# Designing a minibinder against a MerR family regulator

The target is a MerR family transcriptional regulator from Lachnospiraceae.

Target sequence: MNRKNYLYSSGEFAKLTGVNKRTLHYYNEIGLFRPEIIGENGYHYYTCFQFTELELILTLRKIGLSIDEIKDYSSRPSDESFTEMMTKNKHPPA

Starting binder sequence: MLKEIYEHLKKVEKINEANLREYKKDKDASKSLDIAYKIANESEKQLKYFLDYLKRLIEKEEQ

Computed backbone of the complex, before any changes:
Amino acid sequence: MNRKNYLYSSGEFAKLTGVNKRTLHYYNEIGLFRPEIIGENGYHYYTCFQFTELELILTLRKIGLSIDEIKDYSSRPSDESFTEMMTKNKHPPA
Amino acid sequence: MLKEIYEHLKKVEKINEANLREYKKDKDASKSLDIAYKIANESEKQLKYFLDYLKRLIEKEEQ
């Protein structure tokens, strides 16, 4: 018996994360962060599991990483690539 | 600023771990979410790397 909502509309996910829907749409458009489920009606659905991924992206953006830098890390995540990303950016706490 | 970011991501970690536990034990959950569950476990690893990095930076500043 499933009592937990696993799927969120774009509006629901925006409210959950504090990110406006336009930002979610933009991230989807550029391939940075995409809903895992696209329904037969064409609506985008995020999973409850994608919450962590988005919150990490938002944090990296807050500390000054570019979208391209975040995409590069996400394609090959490891402790080494993470350290390289932070070192290359001269990443100051913002 | 770093402390605030760290504390926020610790809350995110707790939420993600709860979601992973609930899915793992949910016998009626749709199998279409198994791929998302795998991705969420990978995202949890990335979050732990970042949390550890932040903790080391915070400790340096406190020295």

All structures and changes in binding described here come from computation, not measurement.

## Round 1: N19A, Y23L and S43Y

Binder N19 hydrogen-bonds to the backbone of target C48 and lies against target F49. Binder Y23 rests on target Y6 and F49, while S43 grazes target T52.

With all three replaced, the design is far less likely to bind, by the model. It has no reliable placement on the target, so the cause cannot be traced to any one substitution. The starting design remains the current lead.

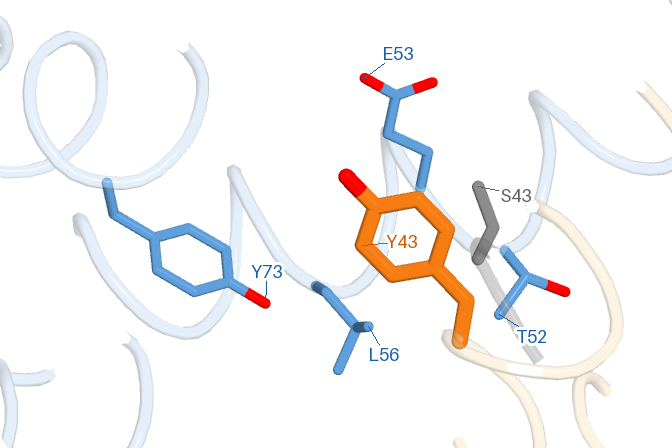
S43Y near target T52, E53, L56 and Y73, with the old side chain in gray, the new one in orange and target residues in blue. In every panel, a dashed line is a polar contact in that particular model; the text counts only contacts that most of the models share.

## Round 2: L33E

L33, early in the binder's second helix, leans on target Y6. Glutamate here is expected to reduce affinity sharply and is dropped. No convincing complex emerges, plausibly because a carboxylate is costly to desolvate where leucine covered an aromatic ring.

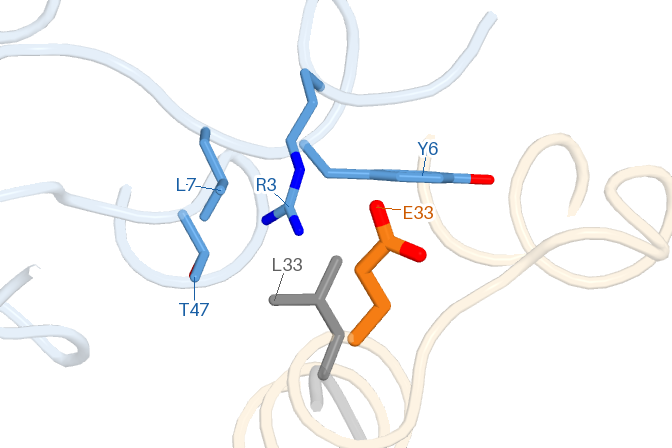
L33E beside target R3, Y6, L7 and T47.

## Round 3: I39D, S43Y and K48R

Binder I39 and S43 only brush target E36 and T52, respectively, and K48 has no lasting contact. The combination outperforms the current lead in silico, and all three substitutions carry forward.

Y43 now covers target T52 and E53 and hydrogen-bonds to the latter. D39 lands near target E36, a pairing of like charges. The tyrosine's longer reach is the most appealing explanation, although its contribution is not isolated.

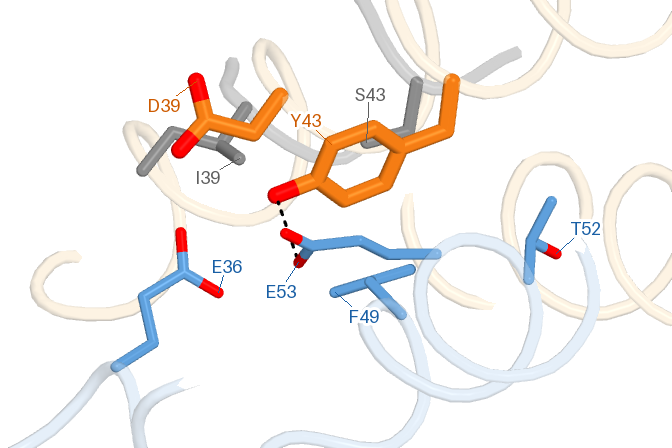
S43Y and I39D with target E36, F49, T52 and E53.

## Round 4: S32D

Binder S32 makes glancing contact with target I37. Aspartate is computed to be favorable and joins the current lead. It forms a salt bridge with target R3, and neighboring binder L33 trades target I37 for L7. The charge pairing probably helps secure this end of the helix.

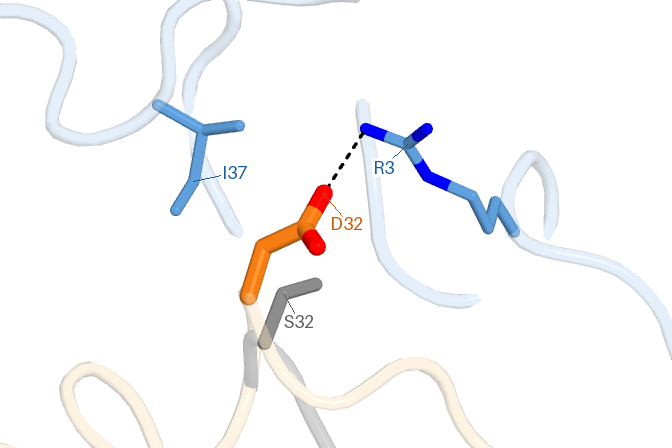
S32D with target R3 and I37.

## Round 5: E22D, A29L, I35Y and Q46N

Binder E22 and A29 skim target Y6, and I35 skims target E36. Q46 is more engaged, touching target P77 and hydrogen-bonding to target Y73. The variant is inferior by the score and is set aside.

L29 reaches target R3 and Y6, but Y35 finds no stable partner and the shorter N46 loses the hydrogen bond. Binder Y43 also slips off target F49 and T52. These losses may outweigh the gains, though the substitutions cannot be judged separately.

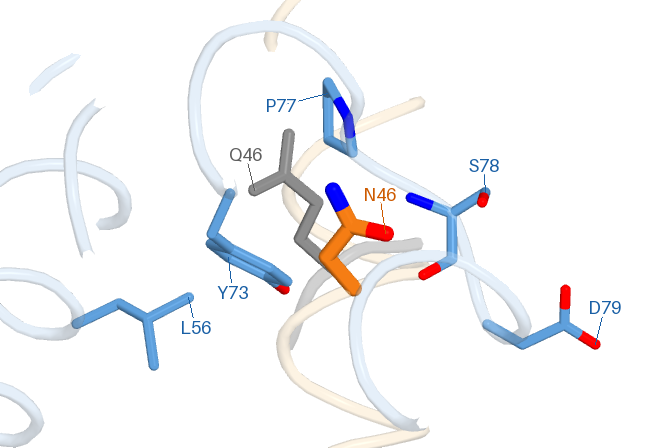
Q46N among target L56, Y73, P77, S78 and D79.

## Round 6: L20F

Binder L20 sits against target F49. Phenylalanine underperforms badly in silico, so leucine stays. The new ring still meets target F49, but binder Y43 loses that residue and binder N16 loosens against target T52. The extra bulk seems to disturb its neighbors' fit.

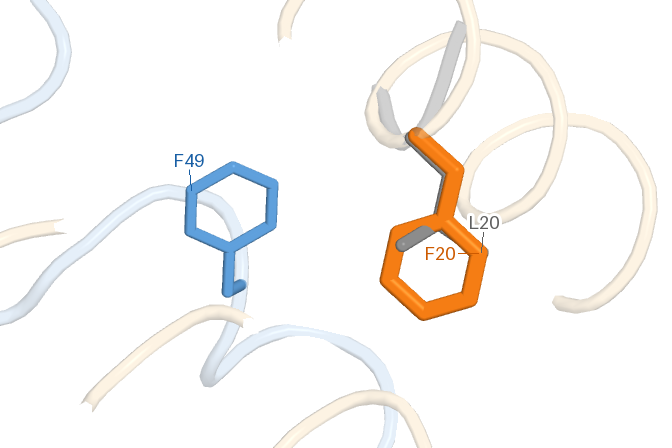
L20F next to target F49.

## Round 7: L9Y, V12S and K60E

Binder L9 contacts target T59, V12 nestles among target F51, T52 and E55, and K60 has no regular partner. Together the substitutions are computed to be strongly unfavorable, and none is kept.

There is no dependable bound arrangement to inspect. Putting a small polar serine in valine's nonpolar seat is a reasonable suspect, but so is crowding by the tyrosine.

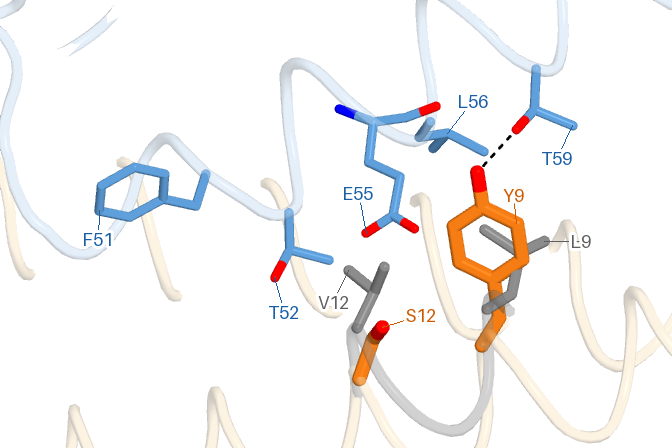
L9Y and V12S with target F51, T52, E55, L56 and T59.

## Round 8: N16H

Binder N16 touches target T52 and hydrogen-bonds to it. Histidine is expected to enhance affinity and is adopted. It keeps the bond and adds contact with target F49, while binder E22 gains a backbone hydrogen bond with target Y6. The imidazole apparently does the amide's polar job and offers a ring surface too.

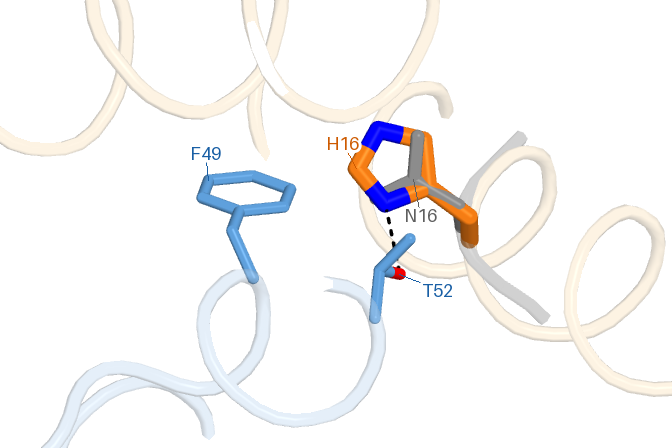
N16H with target F49 and T52.

## Round 9: F50Y

Binder F50 occupies a largely hydrophobic pocket formed by target L56, T59, L60, I63 and F82. The tyrosine variant is far inferior by the score and is discarded.

Y50 hydrogen-bonds to target Y73 but gives up target T59, L60 and I63. The hydroxyl probably draws the ring toward a polar partner, and the new bond does not repay the lost burial.

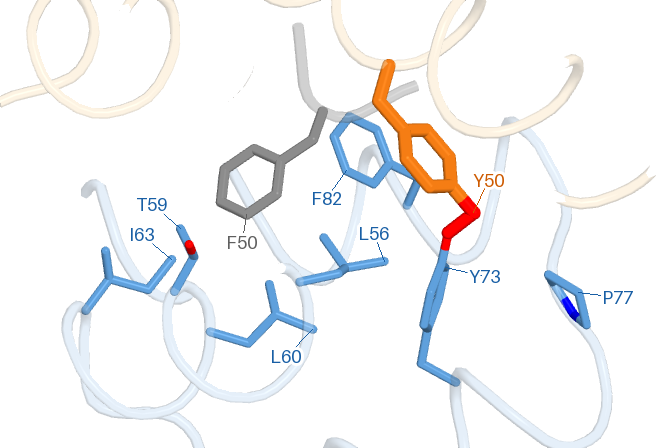
F50Y among target L56, T59, L60, I63, Y73 and F82.

## Round 10: E61D

E61, near the binder's C-terminus, touches target A94. Shortening it to aspartate is computed to be about neutral, and the current lead stands. The contact disappears, which suggests that this meeting of chain ends contributes little.

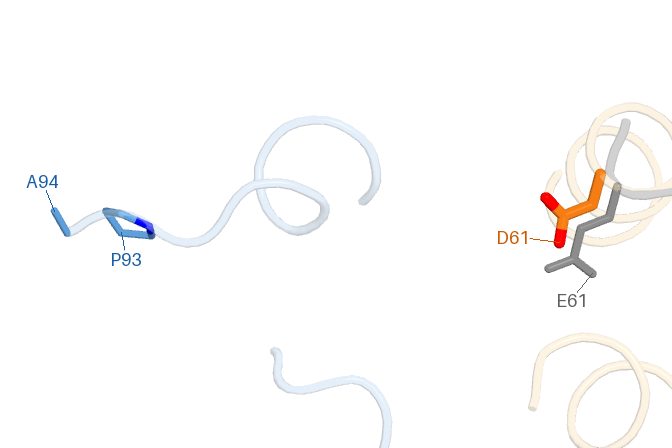
E61D near target P93 and A94.

## Round 11: L2S, N19Y, A36P and E42R

Binder L2 contacts target P93, N19 contacts target C48 and F49, A36 meets target T47, and E42 just reaches target P77. The variant performs about level with the current lead in silico and is not taken up.

Y19 keeps the asparagine's partners, S2 and P36 disengage, and R42 grazes target E36. Proline usually strains a helix, so gains elsewhere, such as binder I5 against target I63, may be masking a cost.

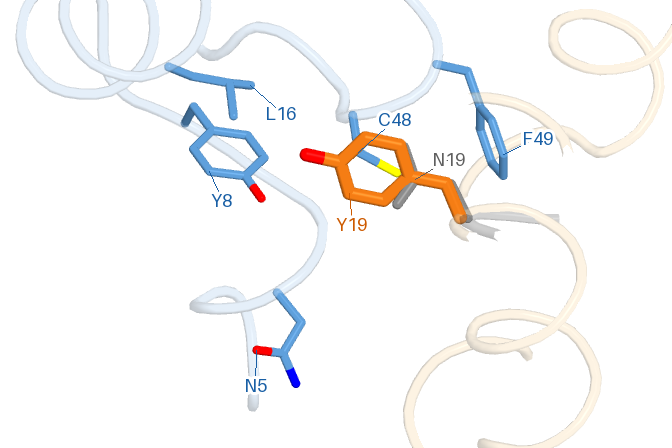
N19Y with target N5, Y8, L16, C48 and F49.

## Round 12: K27G

K27 lies in the loop between the binder's helices, without sustained target contact. With glycine the design is more likely to bind, by the model, and becomes the current lead.

G27 has no partner either, but binder S30 and L33 now engage target R3, the serine through a hydrogen bond, and binder Y37 meets target F49. Glycine's backbone freedom may let the turn settle more comfortably.

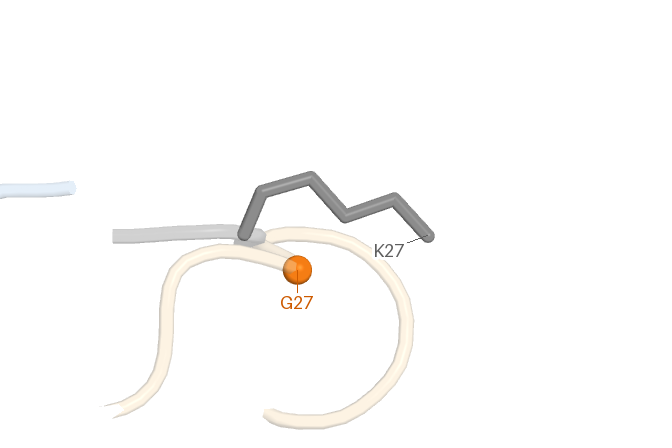
K27G, with no target residue close enough to draw.

## Round 13: N19V

Binder N19 still lies against target C48 and F49. Valine is expected to reduce affinity greatly and is rejected.

It retains both partners, yet binder H16 leaves target F49 and binder E22 loses its backbone bond with target Y6. Since tyrosine was tolerated here in round 11, albeit with other changes, size is an unlikely cause. Branching close to the backbone may suit this helical site poorly.

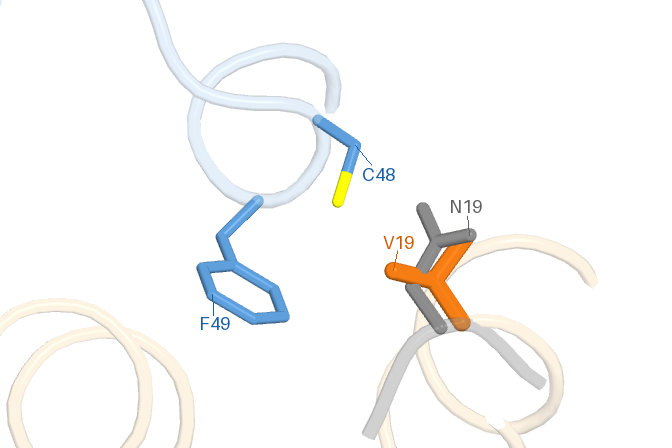
N19V against target C48 and F49.

## Round 14: D34K

Binder D34 makes no persistent contact with the target. Reversing its charge underperforms in silico, and aspartate is retained.

K34 is equally unengaged, but target R3 loses both its salt bridge to binder D32 and its hydrogen bond to binder S30. Added positive charge may make this stretch less welcoming to the arginine.

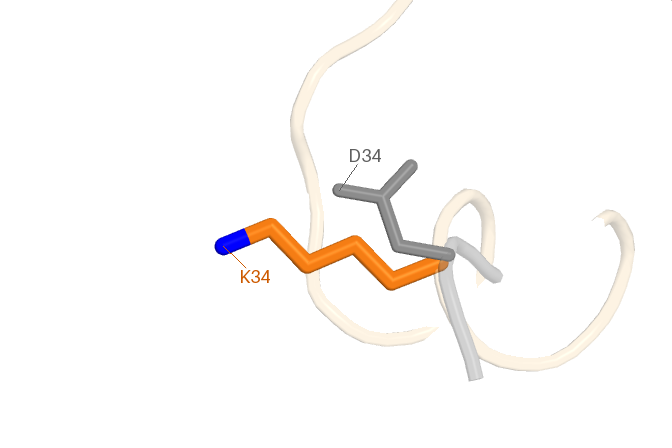
D34K, with no target residue near enough to be shown.

## Round 15: M1S, L2N, Y23L and K38R

Of these binder residues, only Y23 steadily touches the target in the current lead, at target Y6 and F49. The set is superior by the score and carries forward whole.

L23 keeps both aromatic partners, and the other new residues stay unengaged. Binder I5, D32 and I35 pick up target I63, L7 and E36, respectively, while hydrogen bonds to target Y6 lapse. This exchange does not clearly explain the gain, but it shows that Y23L, also present in round 1, can be accommodated.

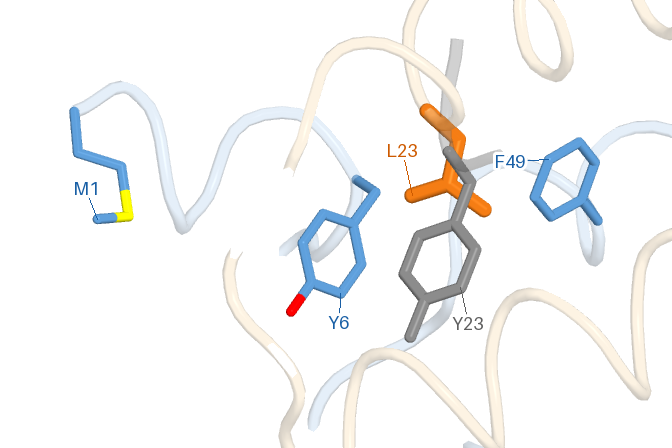
Y23L with target M1, Y6 and F49.

## Round 16: D26Q

D26, in the binder's loop, now only skirts target R3 and Y6. Glutamine is expected to leave affinity essentially unchanged and is not adopted. It touches target Y6 and hydrogen-bonds to target N5, but such a bond at the rim may simply replace one with water.

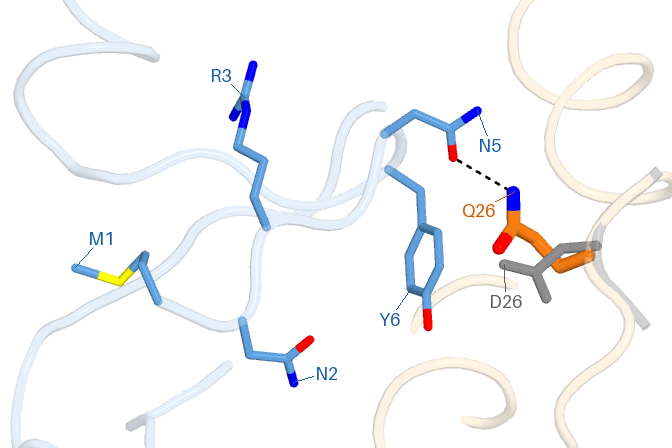
D26Q near target M1, N2, R3, N5 and Y6.

## Round 17: A36W

Binder A36 tucks against target Y6 and F49. Tryptophan is computed to be unfavorable, so alanine remains.

The indole adds target L7 and T47 to those partners, but binder D32 loses target L7 and I37, and binder L33 loses target Y6. The large ring appears to win its contacts at its neighbors' expense.

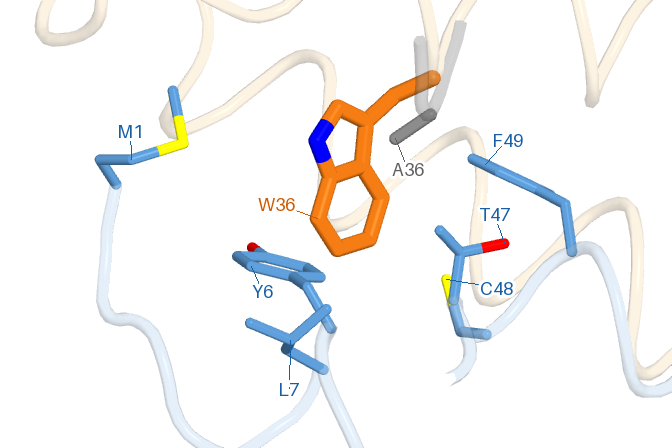
A36W among target Y6, L7, T47, C48 and F49.

## Round 18: Y53E

Binder Y53 lies across target F82 and M86. With glutamate the design is much less likely to bind, by the model, and the current lead is unchanged.

The new side chain keeps only target F82, and binder Q46 and Y49 lose target P77 and S78, respectively. A charged group is probably a poor cover for this hydrophobic patch.

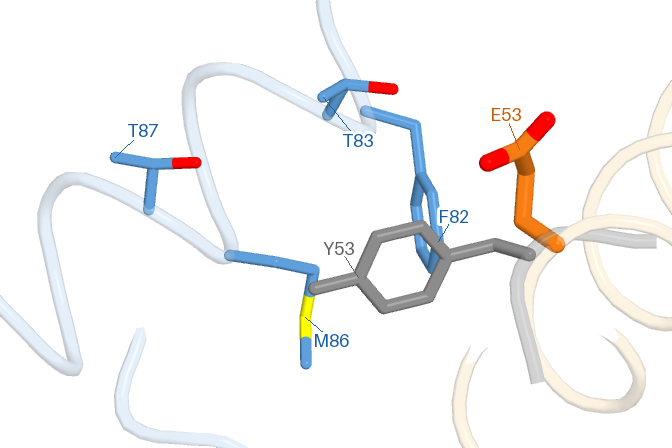
Y53E with target F82, T83, M86 and T87.

## The final design

The best design is the one from round 15, carrying M1S, L2N, N16H, Y23L, K27G, S32D, K38R, I39D, S43Y and K48R. It far outperforms the starting design in silico, and its interface is predicted with confidence.

Final sequence: SNKEIYEHLKKVEKIHEANLRELKKDGDASKDLDIAYRDANEYEKQLRYFLDYLKRLIEKEEQ

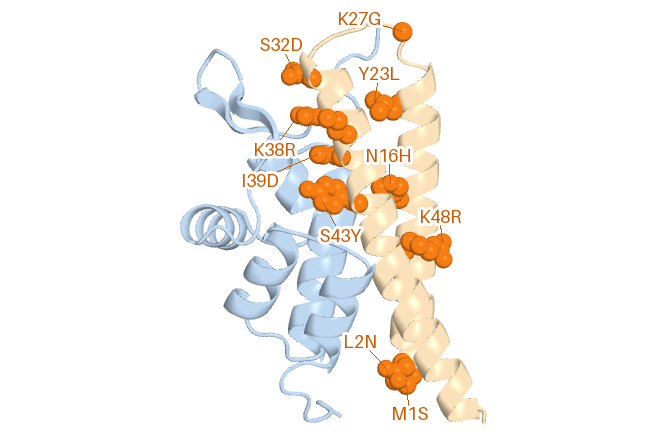
The final complex, with the target in pale blue, the binder in pale orange and side chains that differ from the start as orange spheres.

## What this target wants from a binder

The predictions favor aromatic cover for the target's hydrophobic surface: phenylalanine at binder position 50, in the pocket around target L56, L60, I63 and F82, and tyrosine at binder position 53, over target F82 and M86. A hydroxyl on the first or glutamate at the second carries a large computed penalty.

Around target F49, T52 and E53, the preferred designs use rings that also hydrogen-bond, namely binder H16 and Y43, though only histidine was tested alone. Their neighbors are best kept modest in size, as with binder N19, L20 and A36. Valine at 19, phenylalanine at 20 and tryptophan at 36 all lower predicted affinity. Binder V12 against target T52 and L33 against target Y6 appear worth keeping nonpolar, with firmer evidence for L33.

Toward target R3, the predictions favor glycine at binder position 27 and aspartates at 32 and 34, although the D32 salt bridge is not a steady feature of the final complex. They argue against lysine at 34 and, more generally, against new contacts that displace a well-seated neighbor.